Q: The target is a DUF2249 domain-containing protein from Alkalimarinus, possibly just one domain of it. Its sequence is: MKVIDLDVSELEPPEPYALAVQHLVSLPDESILNMIHRQEPFPLYQTADEMGFFHQTTFASEGVVHIYFWHKDDRAAADYLSKQELLG

The binder is a nanobody (VHH) that starts as: QVQLVESGGGLVQAGGSLRLSCAASGFTGKIFLMAWYRQAPGKEREWVAAIYVVNDEIKYADSVKGRFTISRDNAKNTVYLQMNSLKPEDTAVYYCYVVSYPDYWGQGTQVTVSA

Folding the sequences together gives this model.
């Protein structure tokens, strides 16, 4: 299982969205995108859903948000996240 | 062939208004986001405004909030920037930016605001 980190926490709009879309378009099977951000990217949730990705948001610490994305039909990714207790 | 064509730039006095247009054509994939950037002489390119196509959510840079309005025409894949209460510091080349995969930039249109 490959977890790909994308840290956009120091970037301003619309760069976090643009980079996330770019990564999602090319995200392989058995891979998870871990987007590290300062806030929840609500437009991206809808975009990712329409592109065929599930997401799970975790609040790691003050001002740090992790958004995990994986293909909706990727059982290996879903199983991995479940074992890490990231799917709530 | 993908094209982004900006128009509406020009010379205007401080306090005046301009409306920029960017017509997007030749896209075969989905357009995710349409935005405006600008670059003043000797400065780095900076973001001005964006509209997220999925839900029409809009965001502005702090420097233009309340003065600029971004909008789009869904039928024509055209994005607009209404610029009101213009200041000399708004002088720049304004670029259309589209996230469609790959991303595309327009050639720019000059906006000059005289004191």

Where does it sit on the target?

A: It covers a mostly helical, largely nonpolar surface that includes target Tyr17, Ala18, Val21, Pro43 and Met51, with the loop residues Pro13 and Pro14 alongside. All three CDR loops and part of the framework make contact, and binder Lys30 forms a salt bridge with target Glu50. Numbering runs sequentially along each chain and follows no antibody scheme.

Every structure and outcome here is a computer model's prediction about the interface, not a measurement. Each mutant is compared with the parent sequence, meaning the best design so far, and only an improvement is carried forward.

Q: What does V99I do in CDR3?

A: It makes the nanobody less likely to bind, by the model. Val99 rests against target Ala18, and isoleucine does the same, so its extra carbon finds no new partner. Elsewhere, binder Ala50 loses touch with target Pro14. The larger side chain may nudge the binder out of its fit.

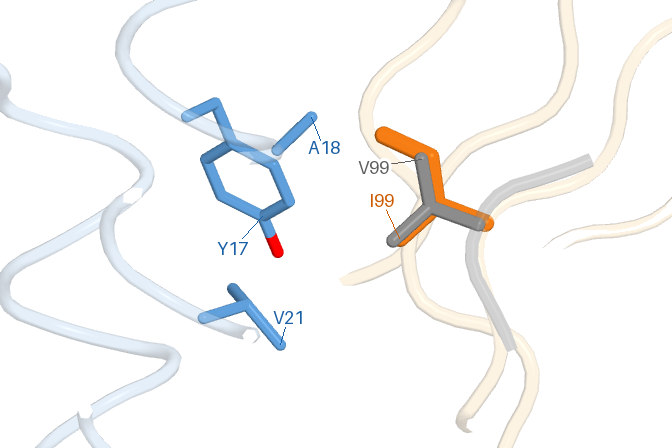
V99I beside target Tyr17, Ala18 and Val21, with the old side chain in gray, the new one in orange and target residues in blue. Each close-up shows one of several predicted models, with close polar atoms joined by dashes; the text goes by what most predictions agree on, which may be fewer bonds.

Q: And L33M in CDR1?

A: The model rates this mutant less likely to bind. Methionine meets target Pro14 and Tyr17 just as leucine does. Binder Asn55 even gains a hydrogen bond to target Gln46, and binder Val99 reaches target Val21, so the contacts do not explain the decline.

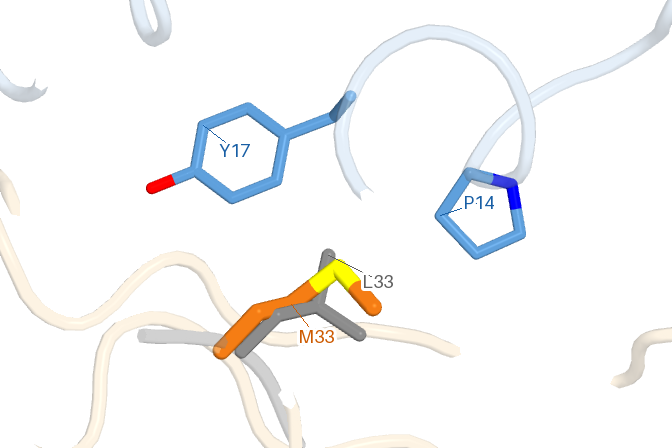
L33M next to target Pro14 and Tyr17.

Q: What about tryptophans in both CDR1 and CDR2, L33W+Y52W?

A: Binding becomes far less likely in the prediction. In the parent sequence, Leu33 lies against target Pro14 and Tyr17, and Tyr52 against target Tyr17 and Pro43. The mutant cannot be placed reliably. Two bulky rings may crowd the space around target Tyr17, though this pair cannot separate their effects.

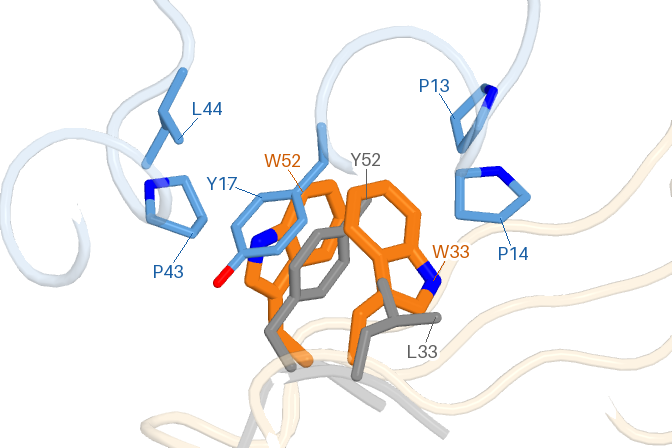
L33W+Y52W among target Pro13, Pro14, Tyr17, Pro43 and Leu44.

Q: How does F32M in CDR1 fare?

A: It is about as likely to bind as the parent sequence, by the model, so Phe32 stays. The ring touches target Tyr17, Val21, Thr47 and Met51, while methionine keeps only the first two. A flexible nonpolar side chain seems to be an adequate substitute, even with narrower coverage.

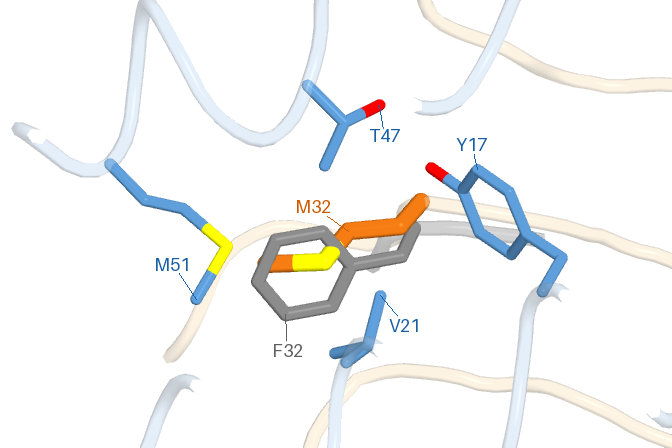
F32M with target Tyr17, Val21, Thr47 and Met51.

Q: What happens with Y52F+N55R, both in CDR2?

A: This mutant is predicted to be far less likely to bind. Phe52 keeps target Tyr17 and Pro43 and adds Pro14. Where Asn55 only grazes target Pro43 and Gln46, arginine lies against both and hydrogen bonds to the backbone of target Phe42. Binder Val54 and Glu57 lose target Pro43, but other contacts form, leaving no clear explanation for so large a drop. Added contacts do not guarantee a better design.

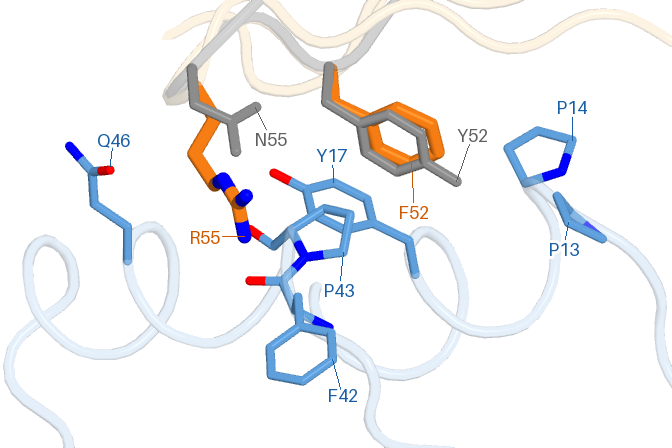
Y52F+N55R near target Pro14, Tyr17, Phe42, Pro43 and Gln46.

Q: And A50W, at the start of CDR2?

A: By the model, it is more likely to bind, and it becomes the parent sequence. Alanine reaches only target Pro14, whereas tryptophan covers both Pro13 and Pro14. Aromatic faces stack well against proline rings, which plausibly accounts for the gain.

The surrounding interface changes too. Binder Arg45 forms a salt bridge with target Glu15, binder Trp47 meets the same glutamate, and binder Tyr97 reaches target Ala18. In exchange, binder Val54 and Glu57 leave target Pro43, and binder Lys59 leaves target Pro13.

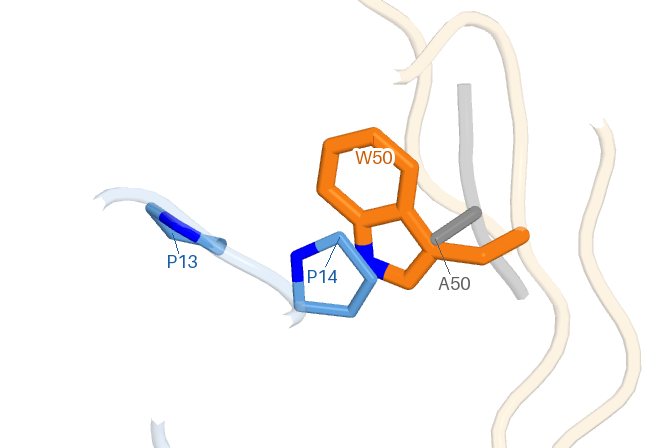
A50W beside target Pro13 and Pro14.

Q: What does Y52A do in CDR2?

A: It leaves the nanobody far less likely to bind, according to the model. Tyr52 spans target Tyr17 and Pro43, while alanine holds no lasting contact. The binder shifts, and its Trp47 and Asp103 lose target Glu15 and Gln22, respectively. The ring probably helps set the position of the whole binder.

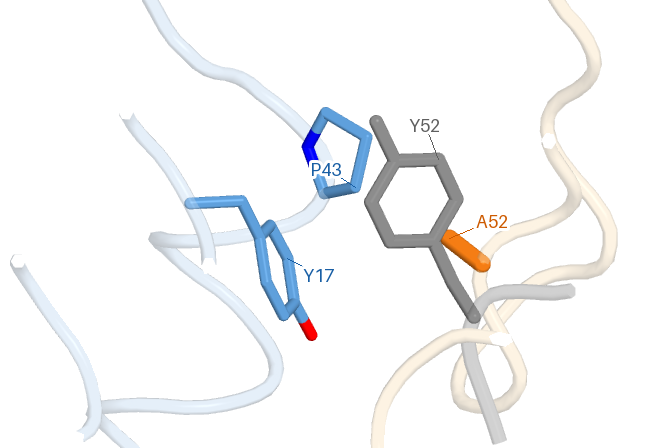
Y52A with target Tyr17 and Pro43.

Q: How about V54R+V99L, in CDR2 and CDR3?

A: The model finds this pair much less likely to bind. In the parent sequence, Val54 touches target Gln46, and Val99 sits against target Ala18 and Val21. No dependable arrangement emerges for the mutant. Both replacements lengthen a compact side chain, so crowding is possible at either site.

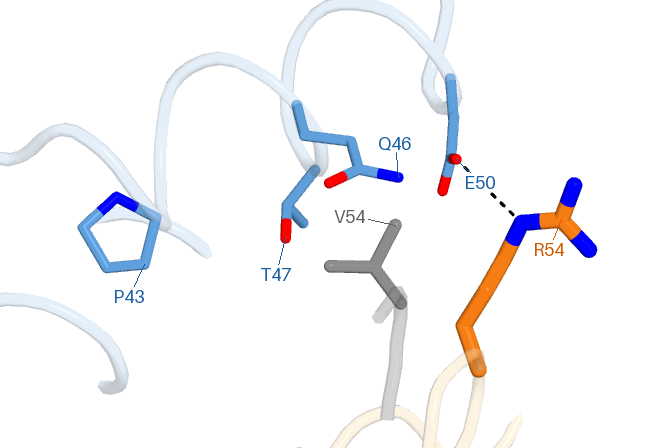
V54R near target Pro43, Gln46, Thr47 and Glu50.

Q: What comes of L33F in CDR1?

A: Binding is far less likely, by the model. Leu33 leans on target Tyr17, and with phenylalanine there the binder has no reliable placement. Since methionine also falls short, this spot seems to suit leucine's particular branched shape, and being nonpolar is not enough.

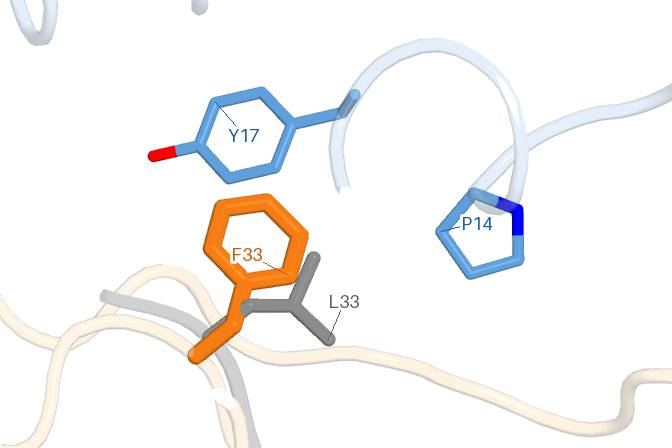
L33F laid onto the parent sequence's pose, beside target Pro14 and Tyr17.

Q: And its neighbour, with F32Y?

A: This mutant is more likely to bind in the prediction, so F32Y joins A50W in the parent sequence. Tyrosine keeps the ring's contacts with target Tyr17, Val21, Thr47 and Met51, along with a backbone hydrogen bond to Tyr17. The added hydroxyl has no evident partner, so the contacts leave the gain unexplained.

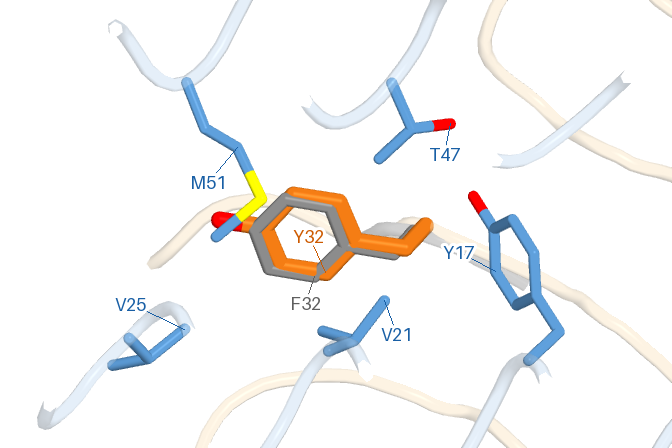
F32Y among target Tyr17, Val21, Val25, Thr47 and Met51.

Q: What about Y32F+V54D, across CDR1 and CDR2?

A: It is far less likely to bind, by the model. The parent sequence has Tyr32 on the patch just described and Val54 against target Gln46 and Glu50, but the mutant cannot be positioned with confidence. The earlier parent sequence has a defined pose with Phe32 and differs from this mutant only at position 54, which points to the aspartate. Its negative charge may be repelled by target Glu50.

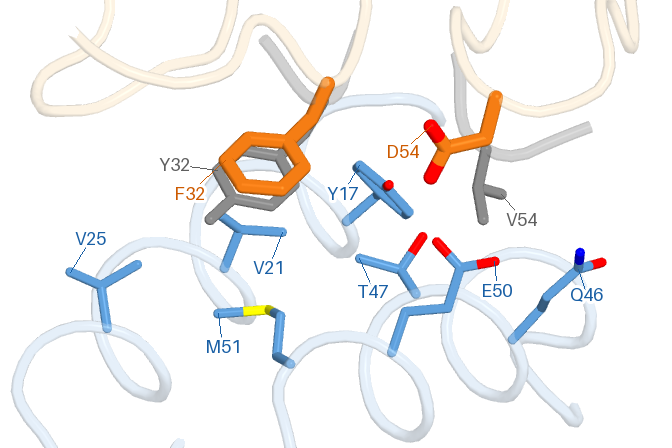
Y32F+V54D laid onto the parent sequence's pose, with target Tyr17, Val21, Gln46, Thr47, Glu50 and Met51.

Q: How does N55L+P102G, in CDR2 and CDR3, turn out?

A: The model judges it more likely to bind, and both replacements enter the parent sequence. Asn55 only brushes target Gln46, whereas leucine settles against Pro43 and Gln46, and binder Val54 gains target Thr47. Pro102 hardly reaches target Gln22, and glycine makes no consistent contact. Meanwhile, binder Tyr32 loses its contacts with target Tyr17, and binder Ser100 loses a backbone hydrogen bond to target Gln22.

Better nonpolar coverage of target Pro43 could outweigh those losses, or glycine could relax CDR3. Neither replacement appears alone, so the credit belongs to the pair.

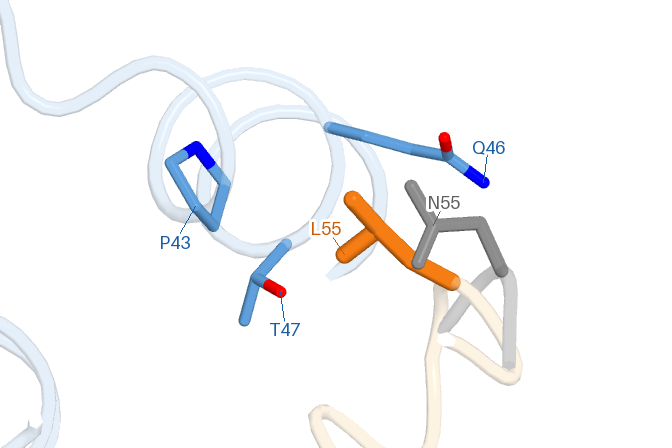
N55L beside target Pro43, Gln46 and Thr47.

Q: What follows from Y32D+Y101V, in CDR1 and CDR3?

A: Predicted binding becomes much less likely. Tyr32 covers target Val21, Thr47 and Met51, while aspartate hydrogen bonds to Thr47 but brings its charge close to target Glu50. Tyr101 rests on target Val25, while valine merely skims Glu50 and Met51 as the binder moves. Binder Leu33 loses target Pro14, and the salt bridge and hydrogen bond to target Glu15 disappear. Charge repulsion and the removal of two rings may both contribute.

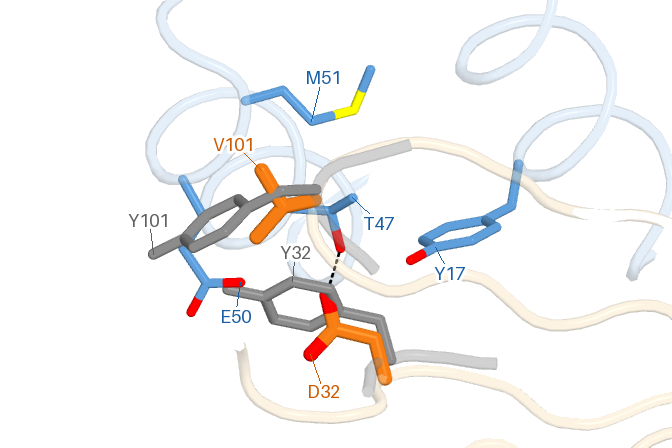
Y32D+Y101V with the old binder laid onto the new pose, near target Tyr17, Thr47, Glu50 and Met51.

Q: And W50A+L55P, within CDR2?

A: By the model, this mutant is far less likely to bind. Proline retains leucine's contacts with target Pro43 and Gln46, but Ala50 keeps only Pro14 of the target's proline pair. Binder Trp47 picks up target Pro13, yet both it and binder Arg45 lose target Glu15. That largely reverses what A50W brings, suggesting that Trp50 supports those framework contacts. Proline may also constrain the loop.

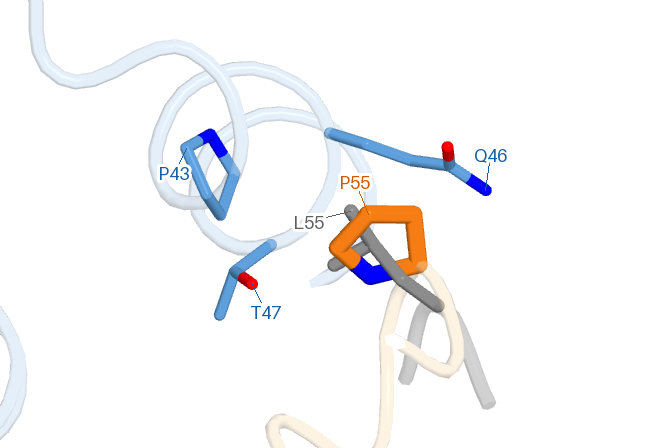
L55P next to target Pro43, Gln46 and Thr47.

Q: What does Y32H do in CDR1?

A: It makes binding far less likely, according to the model. Tyr32 lies on target Val21, Thr47 and Met51, and the histidine mutant has no trustworthy pose. Because methionine can stand in for phenylalanine here, nonpolar bulk probably matters more than having a ring, and histidine may be too polar.

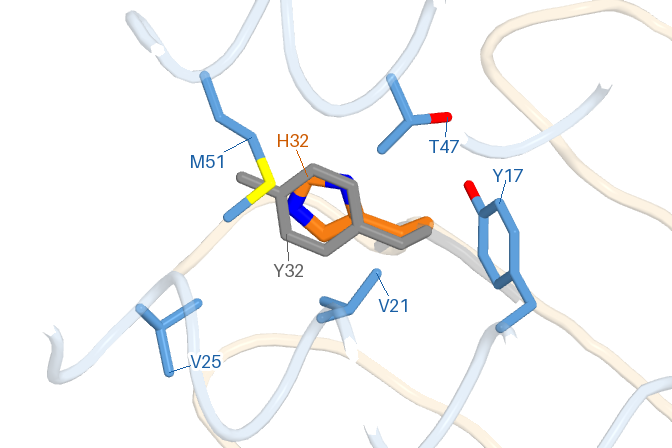
Y32H laid onto the parent sequence's pose, among target Tyr17, Val21, Val25, Thr47 and Met51.

Q: How about Y52R+L55F in CDR2?

A: The pair comes out far less likely to bind in the model. Tyr52 and Leu55 share target Pro43 and also touch target Tyr17 and Gln46, respectively. The mutant's placement is too uncertain to give contacts. Arginine may put a charge on a surface that suits a ring, but a cost from phenylalanine cannot be excluded.

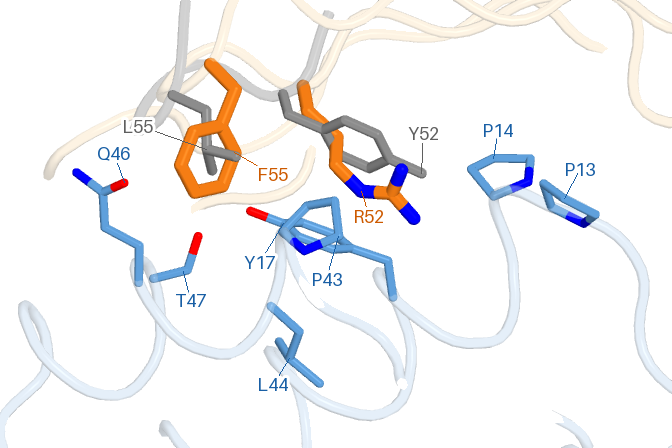
Y52R+L55F near target Pro14, Tyr17, Pro43, Leu44 and Gln46.

Q: What about Y52F by itself?

A: That mutant is much less likely to bind, by the model. Tyr52 bridges target Tyr17 and Pro43, and removing just its hydroxyl leaves no reliable pose. The hydroxyl therefore seems important, although no hydrogen bond appears among its contacts to show why. This replacement could also underlie the drop with Y52F+N55R.

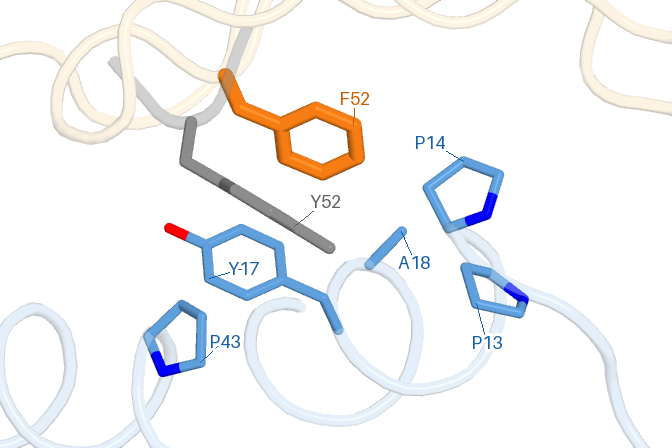
Y52F with target Pro13, Pro14, Tyr17, Ala18 and Pro43.

Q: And Y52W alone?

A: The model again makes binding far less likely. Tyrosine's fit against target Tyr17 and Pro43 gives way to an uncertain placement. With alanine, phenylalanine and tryptophan each faring poorly alone, the position appears to need both tyrosine's size and its hydroxyl.

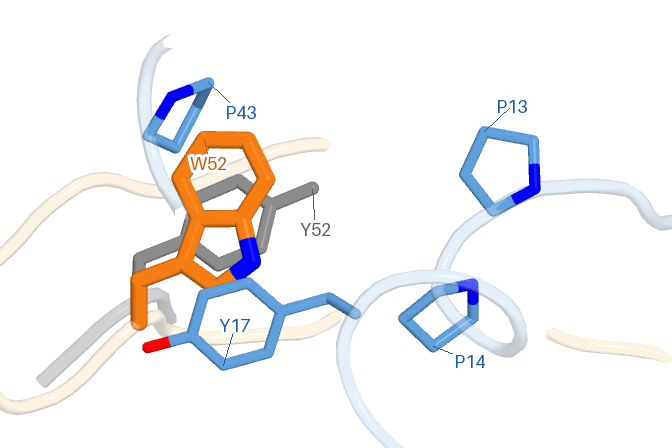
Y52W beside target Pro13, Pro14, Tyr17 and Pro43.

Q: Which design is best overall?

A: The one carrying F32Y+A50W+N55L+P102G, which is far more likely to bind than the starting nanobody, by the model, and has a confidently predicted interface. Its sequence is: QVQLVESGGGLVQAGGSLRLSCAASGFTGKIYLMAWYRQAPGKEREWVAWIYVVLDEIKYADSVKGRFTISRDNAKNTVYLQMNSLKPEDTAVYYCYVVSYGDYWGQGTQVTVSA

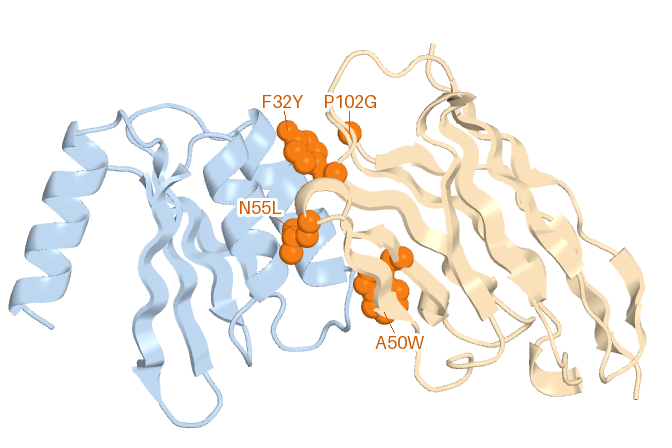
The whole final complex, with the target in pale blue, the binder in pale orange and side chains that differ from the start as orange spheres.

Q: What does this target want from a binder?

A: The predictions favor closely fitted aromatic and aliphatic side chains over its nonpolar surface. The main rings are binder Trp50 on target Pro13 and Pro14, binder Tyr52 across target Tyr17 and Pro43, and binder Tyr32 on target Val21, Thr47 and Met51. Around them, the favored binder keeps leucine at 33 and compact valines at 54 and 99, and has Leu55 on target Pro43 together with Gly102. Binder Tyr97 and Tyr101 cover target Ala18 and Val25. Polar contacts complete the modelled interface, with binder Lys30 meeting target Glu50, and binder Arg45 and Trp47 meeting target Glu15, though no mutant tests those three binder residues.

The predictions disfavor every replacement tried for binder Tyr52, Leu33 and Val99, as well as histidine at 32. Mutants with aspartate at 32 or 54, near target Glu50, or arginine at 54 also fare badly, although each carries a second replacement. Extra bulk is favored over the target's proline pair, but elsewhere the shape and polarity of a side chain seem to count for more than added contacts.